Side-chain replacements in a minibinder against a Cannabaceae LRR protein

The target is a leucine-rich repeat (LRR) domain containing protein from Cannabaceae.

Target sequence: MFRYYKLASWKLEALAAVFSGLFTSKDSTSPIITSNYSEIPSELGFLSELTHLNLSTSVFSGRIPSRILKLSKLSSLDFSMNSHPYFGTNLLELERSVLVSLARNLTRLEKLHLSRVNISSPLPKNLANLSSLPSFNVKGCRLSGELPTRMFQLPKLEYLNLRCNPFLVGHLPEFHSSSPLRALLLSCSSFFDKLPVSIGELASLTKLDINGCNLSCSLPYF

Starting binder sequence: MRMRIVTIYNKFGRPILQAEVAEDDVRAFLEEFARRRSLDLENLSGGPVGLWRIHEDHTTFRARVV

Structure prediction before any mutation:
């Protein structure tokens, strides 16, 4: 049975693949200066057939509800860029415990984009267990501590964005020629050590951003 | 001084910001929006009036200036 849900319809910018053609919000909203900074409704957890949830580039605020963990069929999750329209400050928060459980429960994820979601902690090591994940974005999440090195070695990973986490530290591992990595974005983080020689093994790599990192590389003397 | 209306839309076509901006300040206004989000600014119309895109890979906003 399909049910129409009014999930903050003037602010809902969701992609819901499994029943997505059945959920539409056409309410126009123009409270541009007086925008209503609504929380993400925990009732989203009742939509157990969702495969795609995209609430990016909006003005949702507050804590991301743990009820999203019930969406075990999700392949795509995007909460990116819910920032204040004028100040650009992050409006959404994700508790570390929810992120740990997300990595455990949402094993079908192919896209996990959390750019500008306040995590404000180290990334949990169990994120490296998402072996089916092609696309991971945690730009500007106030990450700290050391990135689990195995994140770079996820077998299907094509896109990794860690930009703008100035207290995130780590080192790059040896890369395998089988890695499908296309984009590695680390600028404005605190990565250190040298670029591994094996960076050249990344045959699919088209975007490498290490500006403002503490990384160095050995260059041939000319 | 010519004043312009800048409207920024999210990826779903909803306005999230509208401001009245002097024409000479339109680029700087949009550059600040992009800078605060670490996004790239692209002018699609060749001048301050018209369409702009503010984006990185999977994230996009559009701006219309009239």
């Amino acid at each position: 049975m399909f049910r129409y849900y009014k999930l903050a319809s003037w602010k809902l910018e969701a992609l819901a693949a499994v029943f997505s053609g059945l959920f539409t919000s056409k309410d126009s909203t123009s409270p541009i200066i007086t925008s209503n900074y609504s929380e993400i409704p925990s009732e989203l957890g009742f939509l157990s057939e969702l495969t795609h949830l995209n609430l990016s580039t909006s003005v949702f605020s507050g804590r991301i509800p743990s009820r999203i963990l019930k969406l075990s069929k999700l392949s795509s999750l995007d909460f990116s860029m819910n920032s204040h329209p004028y100040f650009g400050t992050n409006l959404l928060e994700l508790e570390r415990s929810v992120l740990v459980s997300l990595a455990r429960n949402l094993t079908r994820l192919e896209k996990l984009h959390l750019s500008r979601v306040n995590i404000s902690s180290p990334l949990p090591k169990n994120l490296a267990n998402l072996s089916s994940l092609p696309s991971f974005n945690v730009k500007g999440c106030r990450l700290s501590g050391e990135l689990p090195t195995r994140m770079f070695q996820l077998p299907k990973l094509e896109y990794l964005n860690l930009r703008c986490n100035p207290f995130l530290v780590g080192h790059l591992p040896e890369f395998h020629s089988s890695s499908p990595l296309r984009a590695l974005l680390l600028s404005c983080s605190s990565f250190f050590d040298k670029l591994p020689v094996s960076i050249g093994e990344l045959a699919s790599l088209t975007k490498l951003d290490i500006n403002g990192c503490n990384l160095s590389c050995s260059l041939p003397y000319f | 001084m010519r004043m312009r209306i800048v409207t920024i839309y999210n990826k779903f076509g909803r306005p999230i910001l509208q401001a009245e901006v002097a024409e000479d300040d339109v680029r700087a206004f949009l550059e600040e929006f992009a800078r605060r989000r670490s996004l790239d600014l692209e002018n699609l119309s060749g001048g301050p009036v018209g369409l702009w895109r503010i984006h990185e890979d999977h994230t996009t906003f559009r701006a219309r200036v009239v």

Every structure and binding outcome here was computed, and nothing was measured.

The first step was p.Glu56Gln. Binder Glu56, on the fourth strand, lay against target Lys139, formed salt bridges with Lys139 and Arg163, and hydrogen-bonded to Asn161. With this replacement, the binder was expected to bind far less tightly, and the starting sequence remained the working design. The variant could not be placed reliably on the target. Glutamine keeps the size of glutamate but lacks its charge, which suggests that the salt bridges mattered.

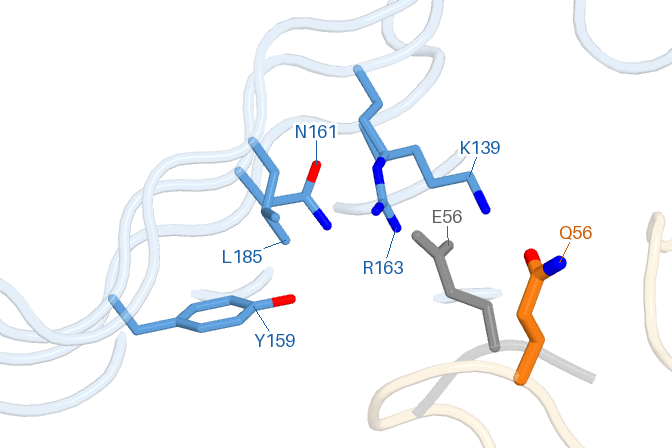
Binder p.Glu56Gln near target Lys139, Asn161 and Arg163, with the old side chain in gray, the new one in orange and target residues in blue. Throughout, dashed lines are the polar contacts of just the one model drawn; the text follows the consensus of the predictions, so the two can differ.

Next, p.Glu56Lys changed the same glutamate, the partner of target Lys139 and Arg163. The model expected binding to fall steeply, so Glu56 stayed. Again no dependable complex emerged. Lysine would bring a positive charge to an already positive patch, but since neutral glutamine also did badly, loss of the acid may explain both results.

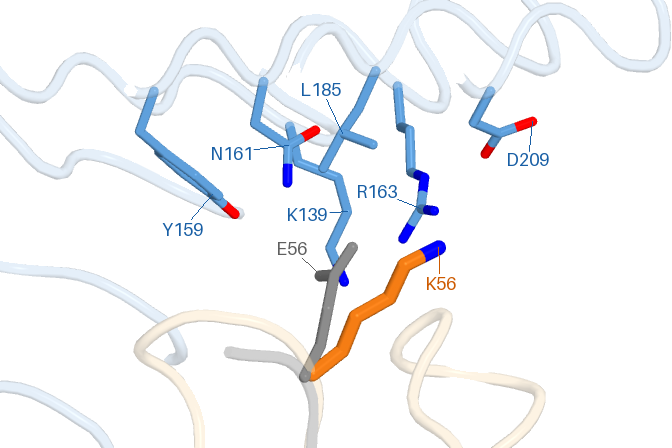
Binder p.Glu56Lys, laid onto the earlier design's pose, near target Lys139, Arg163 and Asp209.

The binder was then altered by p.Leu17Phe on its second strand, where the leucine rested against target Pro85. Its predicted grip was greatly loosened, and the replacement was dropped. The model found no convincing binding arrangement. Both side chains are hydrophobic, so the likely difficulty was fitting a broad, rigid ring into the space beside the proline.

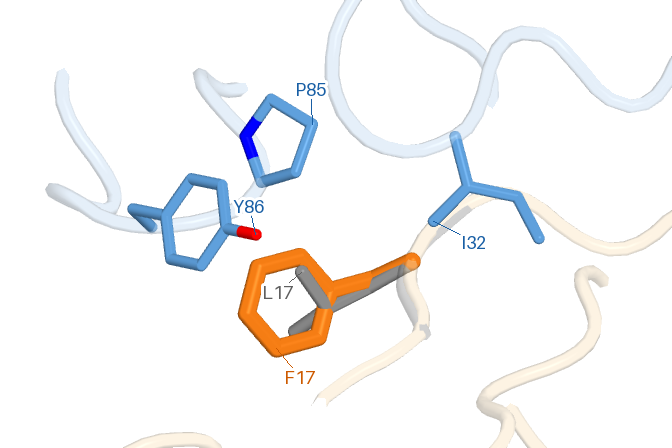
Binder p.Leu17Phe, laid onto the earlier design's pose, near target Ile32, Pro85 and Tyr86.

The neighbouring position received p.Ile16Asp. Binder Ile16 only grazed target Thr57 and Pro85. Under this variant, interaction was predicted to be strongly disfavoured, and isoleucine was retained. The binder's position became uncertain, which such light contacts hardly explain. Aspartate may have been costly to bury in these largely nonpolar surroundings, or it may have weakened the strand, a structure that isoleucine suits much better.

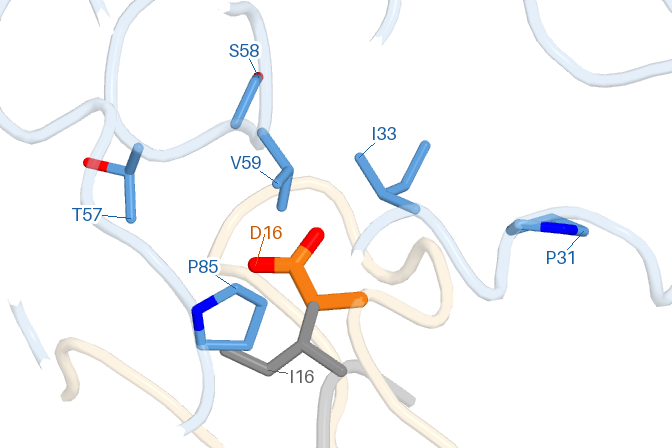
Binder p.Ile16Asp near target Ile33, Thr57, Val59 and Pro85.

Then came p.Phe61Ala on the binder's fifth strand, where the ring leaned on target Thr57. As long as it was included, the binder was expected to underperform the working design by a wide margin, so it was set aside. No trustworthy placement was found. A methyl group fills little of the space left by a phenyl ring, and the gap could have undermined both the interface and the binder's own packing.

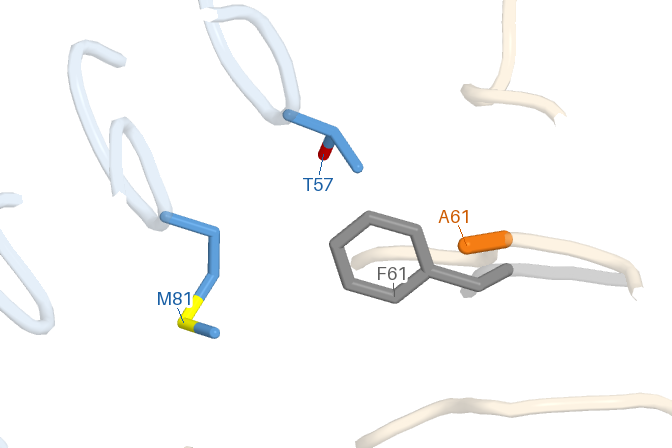
Binder p.Phe61Ala near target Thr57 and Met81.

The following step, p.Ser38Asp, fell in the loop after the binder's helix. The serine hydrogen-bonded to target Arg116, touched Lys139 and bonded to that lysine through its backbone. In this variant, predicted recognition of the target was better, and it became the working design. Asp38 kept the backbone bond, formed a salt bridge with Arg116, and settled against target Cys164 and Cys217. The gain probably came from offering a negative charge to a basic region that serine had met with only a neutral hydroxyl.

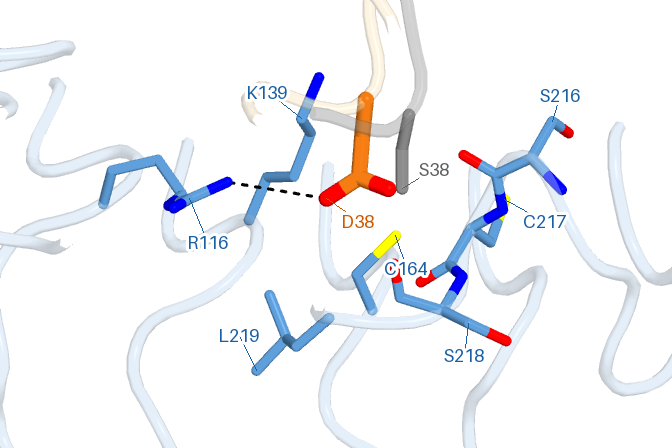
Binder p.Ser38Asp near target Arg116, Lys139, Cys164 and Cys217.

On that background came p.His58Phe, at a binder loop residue with no lasting target contact. With phenylalanine there, the binder was expected to bind more tightly, and the replacement was carried forward. The new ring lay against His113 and Tyr159 on the target's strands, while binder Arg37, Thr59 and Phe61 all gained contact with target Met81. A nonpolar ring appears to have suited this aromatic surface and helped nearby residues seat themselves.

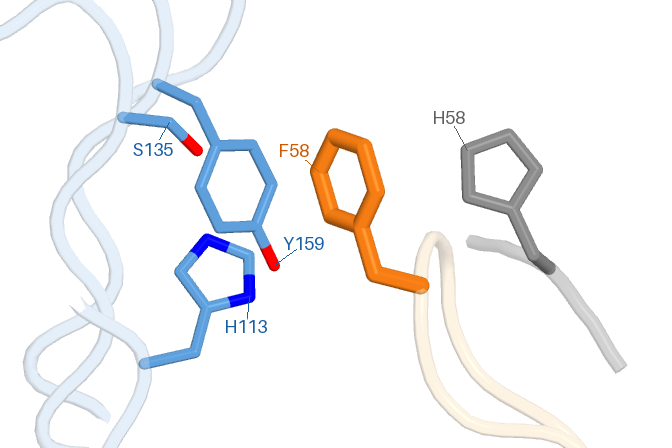
Binder p.His58Phe near target His113, Ser135 and Tyr159, with the old binder laid onto the new pose.

Binder Leu17, which sat against target Pro85, was revisited with p.Leu17Met. The model expected binding to hold at about the same level, and the working design kept its leucine. Methionine preserved the proline contact and also reached target Tyr86, without a clear benefit. Together with the phenylalanine result, obtained on an earlier background, this suggests that the site accommodates aliphatic or flexible side chains more readily than a ring.

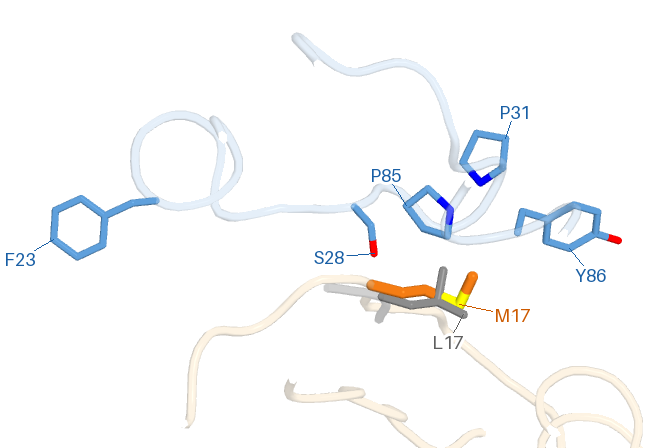
Binder p.Leu17Met near target Phe23, Pro31, Pro85 and Tyr86.

The binder was next altered by p.Pro15Glu, in a loop where the proline just brushed target Leu22. Its modelled grip stayed much as it was, and the replacement was not adopted. Glutamate made no persistent target contact. Presumably little was lost with the proline, and the new charge found no partner to reward it.

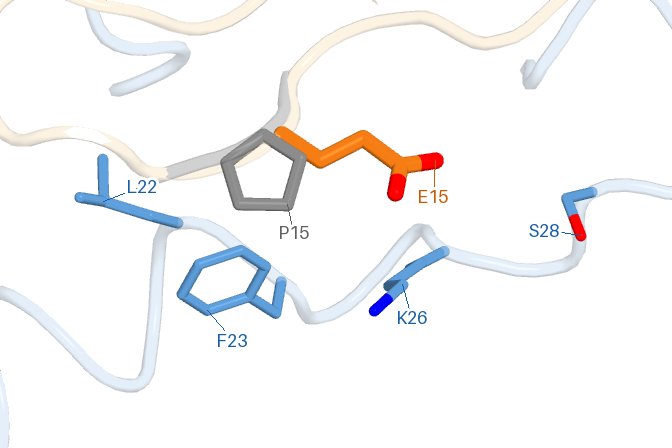
Binder p.Pro15Glu near target Leu22, Phe23 and Lys26.

Another loop position was changed by p.Asp57Arg. Binder Asp57 lay against target Tyr159, hydrogen-bonded to it, and formed a salt bridge with Lys207. Under this variant, interaction was predicted to be heavily disfavoured, so the aspartate stayed. The model could not settle on a bound arrangement. Arginine likely turned the attraction to Lys207 into repulsion, while also being too long to reproduce the fit against the tyrosine.

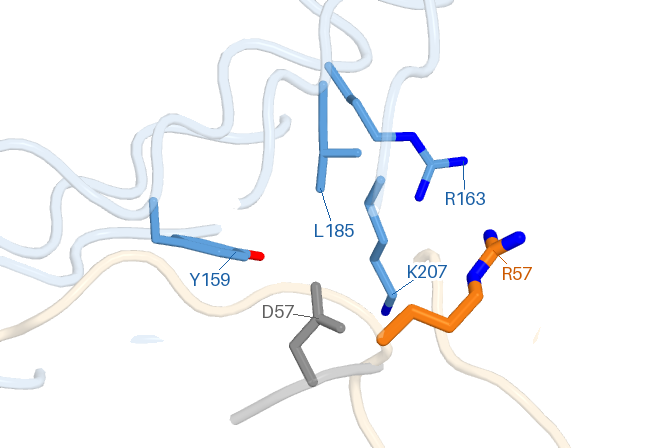
Binder p.Asp57Arg, laid onto the earlier design's pose, near target Tyr159, Arg163 and Lys207.

The next step was p.Asn10His. This binder loop asparagine touched target Thr57 and made hydrogen bonds to its backbone and to target Ser58. With histidine included, the binder was expected to underperform the working design, which was left unchanged. His10 still touched Thr57 but made neither hydrogen bond. The binder also shifted, losing the bond from its Lys11 backbone to target Thr57 and the contact between its Ala19 and target Pro31. The small amide seems to have supplied a bonding geometry that the ring could not match.

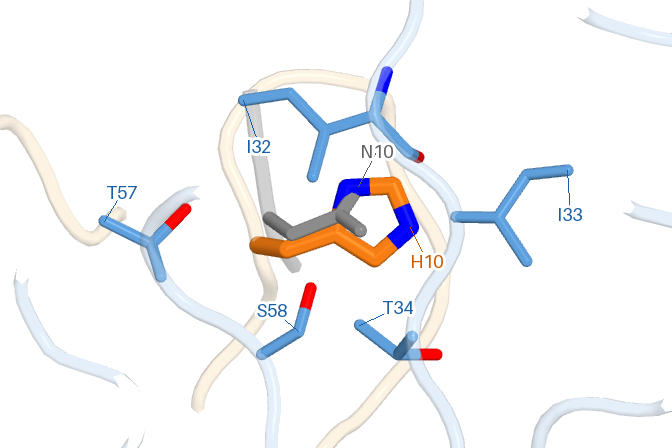
Binder p.Asn10His near target Ile33, Thr57 and Ser58.

Then p.Phe58Val changed the binder residue that rested on target His113 and Tyr159. In this variant, predicted recognition was poorer, and phenylalanine was kept. Valine had no stable target contact. Binder Asn10 also lost its bond to target Ser58, binder Asp57 its packing against Tyr159, and binder Thr59 its contact with Met81. Valine is nonpolar but short, and histidine is a ring but more polar, so this position probably needed both reach and hydrophobicity.

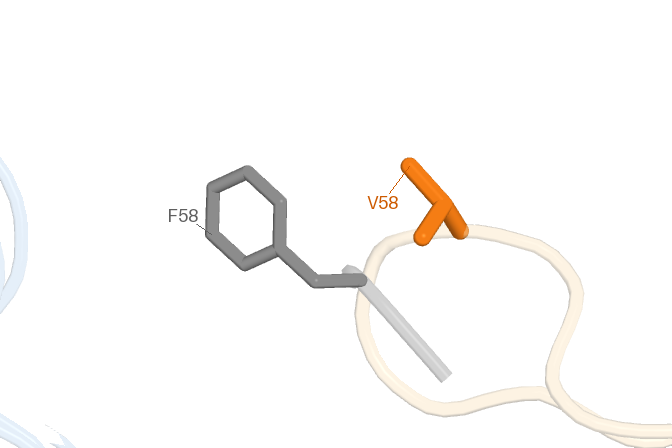
Binder p.Phe58Val, with the old binder laid onto the new pose and no target residue close enough to be drawn.

Attention moved to p.Lys11Ser, at a loop residue whose backbone hydrogen-bonded to target Thr57. With this replacement, the binder was expected to bind more tightly, and Ser11 joined the working design. Serine preserved the backbone bond, added a side-chain hydrogen bond to Thr57 and nestled against it. A short polar group plausibly fitted this close approach better than a long charged one.

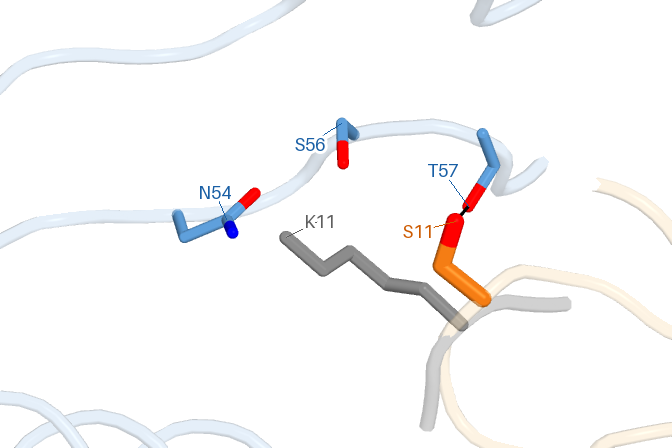
Binder p.Lys11Ser near target Asn54, Ser56 and Thr57.

In the binder's helix, p.Phe33Gly replaced a ring that made only glancing contact with target Pro85. The model expected binding to rise, and the glycine was carried forward. Gly33 itself merely skimmed Pro85 and Tyr86, but binder Ile16 now packed against Pro85, and binder Phe29 and Glu32 against Tyr86. Some hydrogen bonds disappeared: from the binder's Ser11 side chain to target Thr57, between the backbones of binder Gln18 and target Ile32, and from binder Arg36 to the Tyr86 backbone. Glycine usually destabilises helices, so the likely benefit was indirect, with the missing bulk letting neighbours close around this target loop.

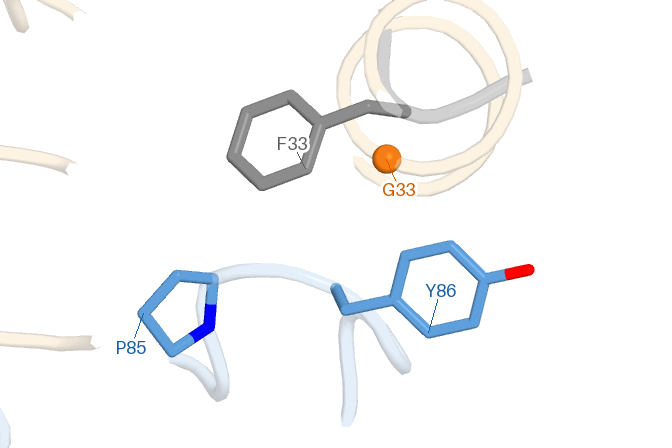
Binder p.Phe33Gly near target Pro85 and Tyr86.

The binder was also altered by p.Phe61Pro, at a ring that by now contacted both target Thr57 and Met81. Its predicted grip was greatly loosened, and Phe61 stayed. No reliable complex was obtained. Proline can disrupt a strand, but alanine had fared badly here too, so loss of the large side chain is the simplest shared explanation.

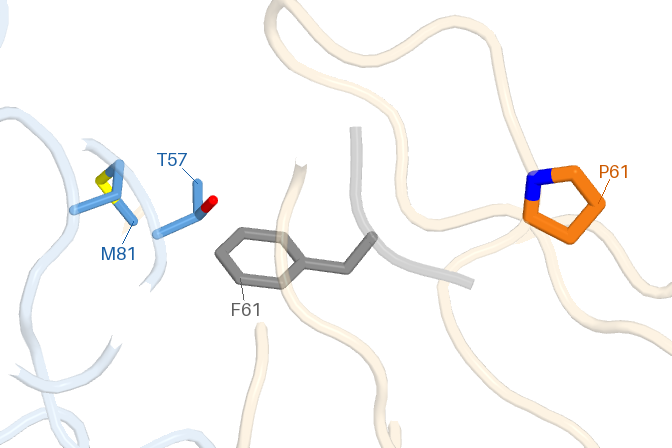
Binder p.Phe61Pro, laid onto the earlier design's pose, near target Thr57 and Met81.

The best design overall was p.Lys11Ser + p.Phe33Gly + p.Ser38Asp + p.His58Phe. It was predicted to bind far better than the starting binder, with a confidently modelled interface.

Final binder sequence: MRMRIVTIYNSFGRPILQAEVAEDDVRAFLEEGARRRDLDLENLSGGPVGLWRIHEDFTTFRARVV

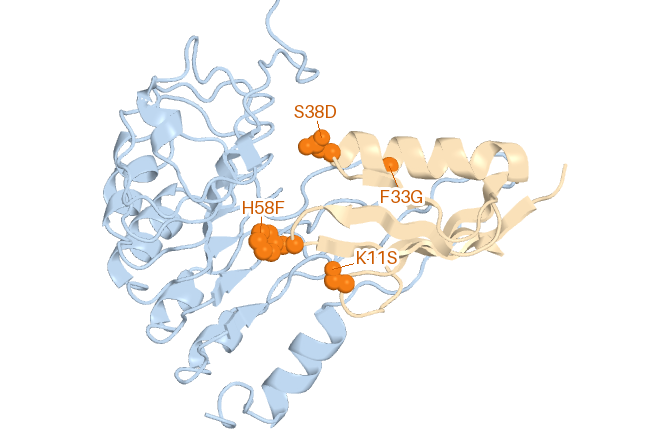
The whole final complex, with the target in pale blue, the binder in pale orange and side chains that differ from the start as orange spheres.

For this target, the predictions favoured acids at binder positions 38, 56 and 57, facing a basic region. In the final model, Asp38 paired with target Lys139 and Arg163 rather than Arg116, Glu56 with Lys139, and Asp57 with Lys207. They also favoured phenylalanine at binder position 58, against target His113 and Tyr159, and at 61, against target Thr57 and Met81. Small polar residues, binder Asn10 and Ser11, suited the target's Thr57 loop. Around target Pro85 and Tyr86, the preference was for binder isoleucine at 16, leucine or methionine at 17, and little bulk at 33.

The predictions argued against neutralising binder position 56, putting a positive charge at 56 or 57, shrinking 58 or 61, placing an acid at 16, and introducing a ring at 10 or 17.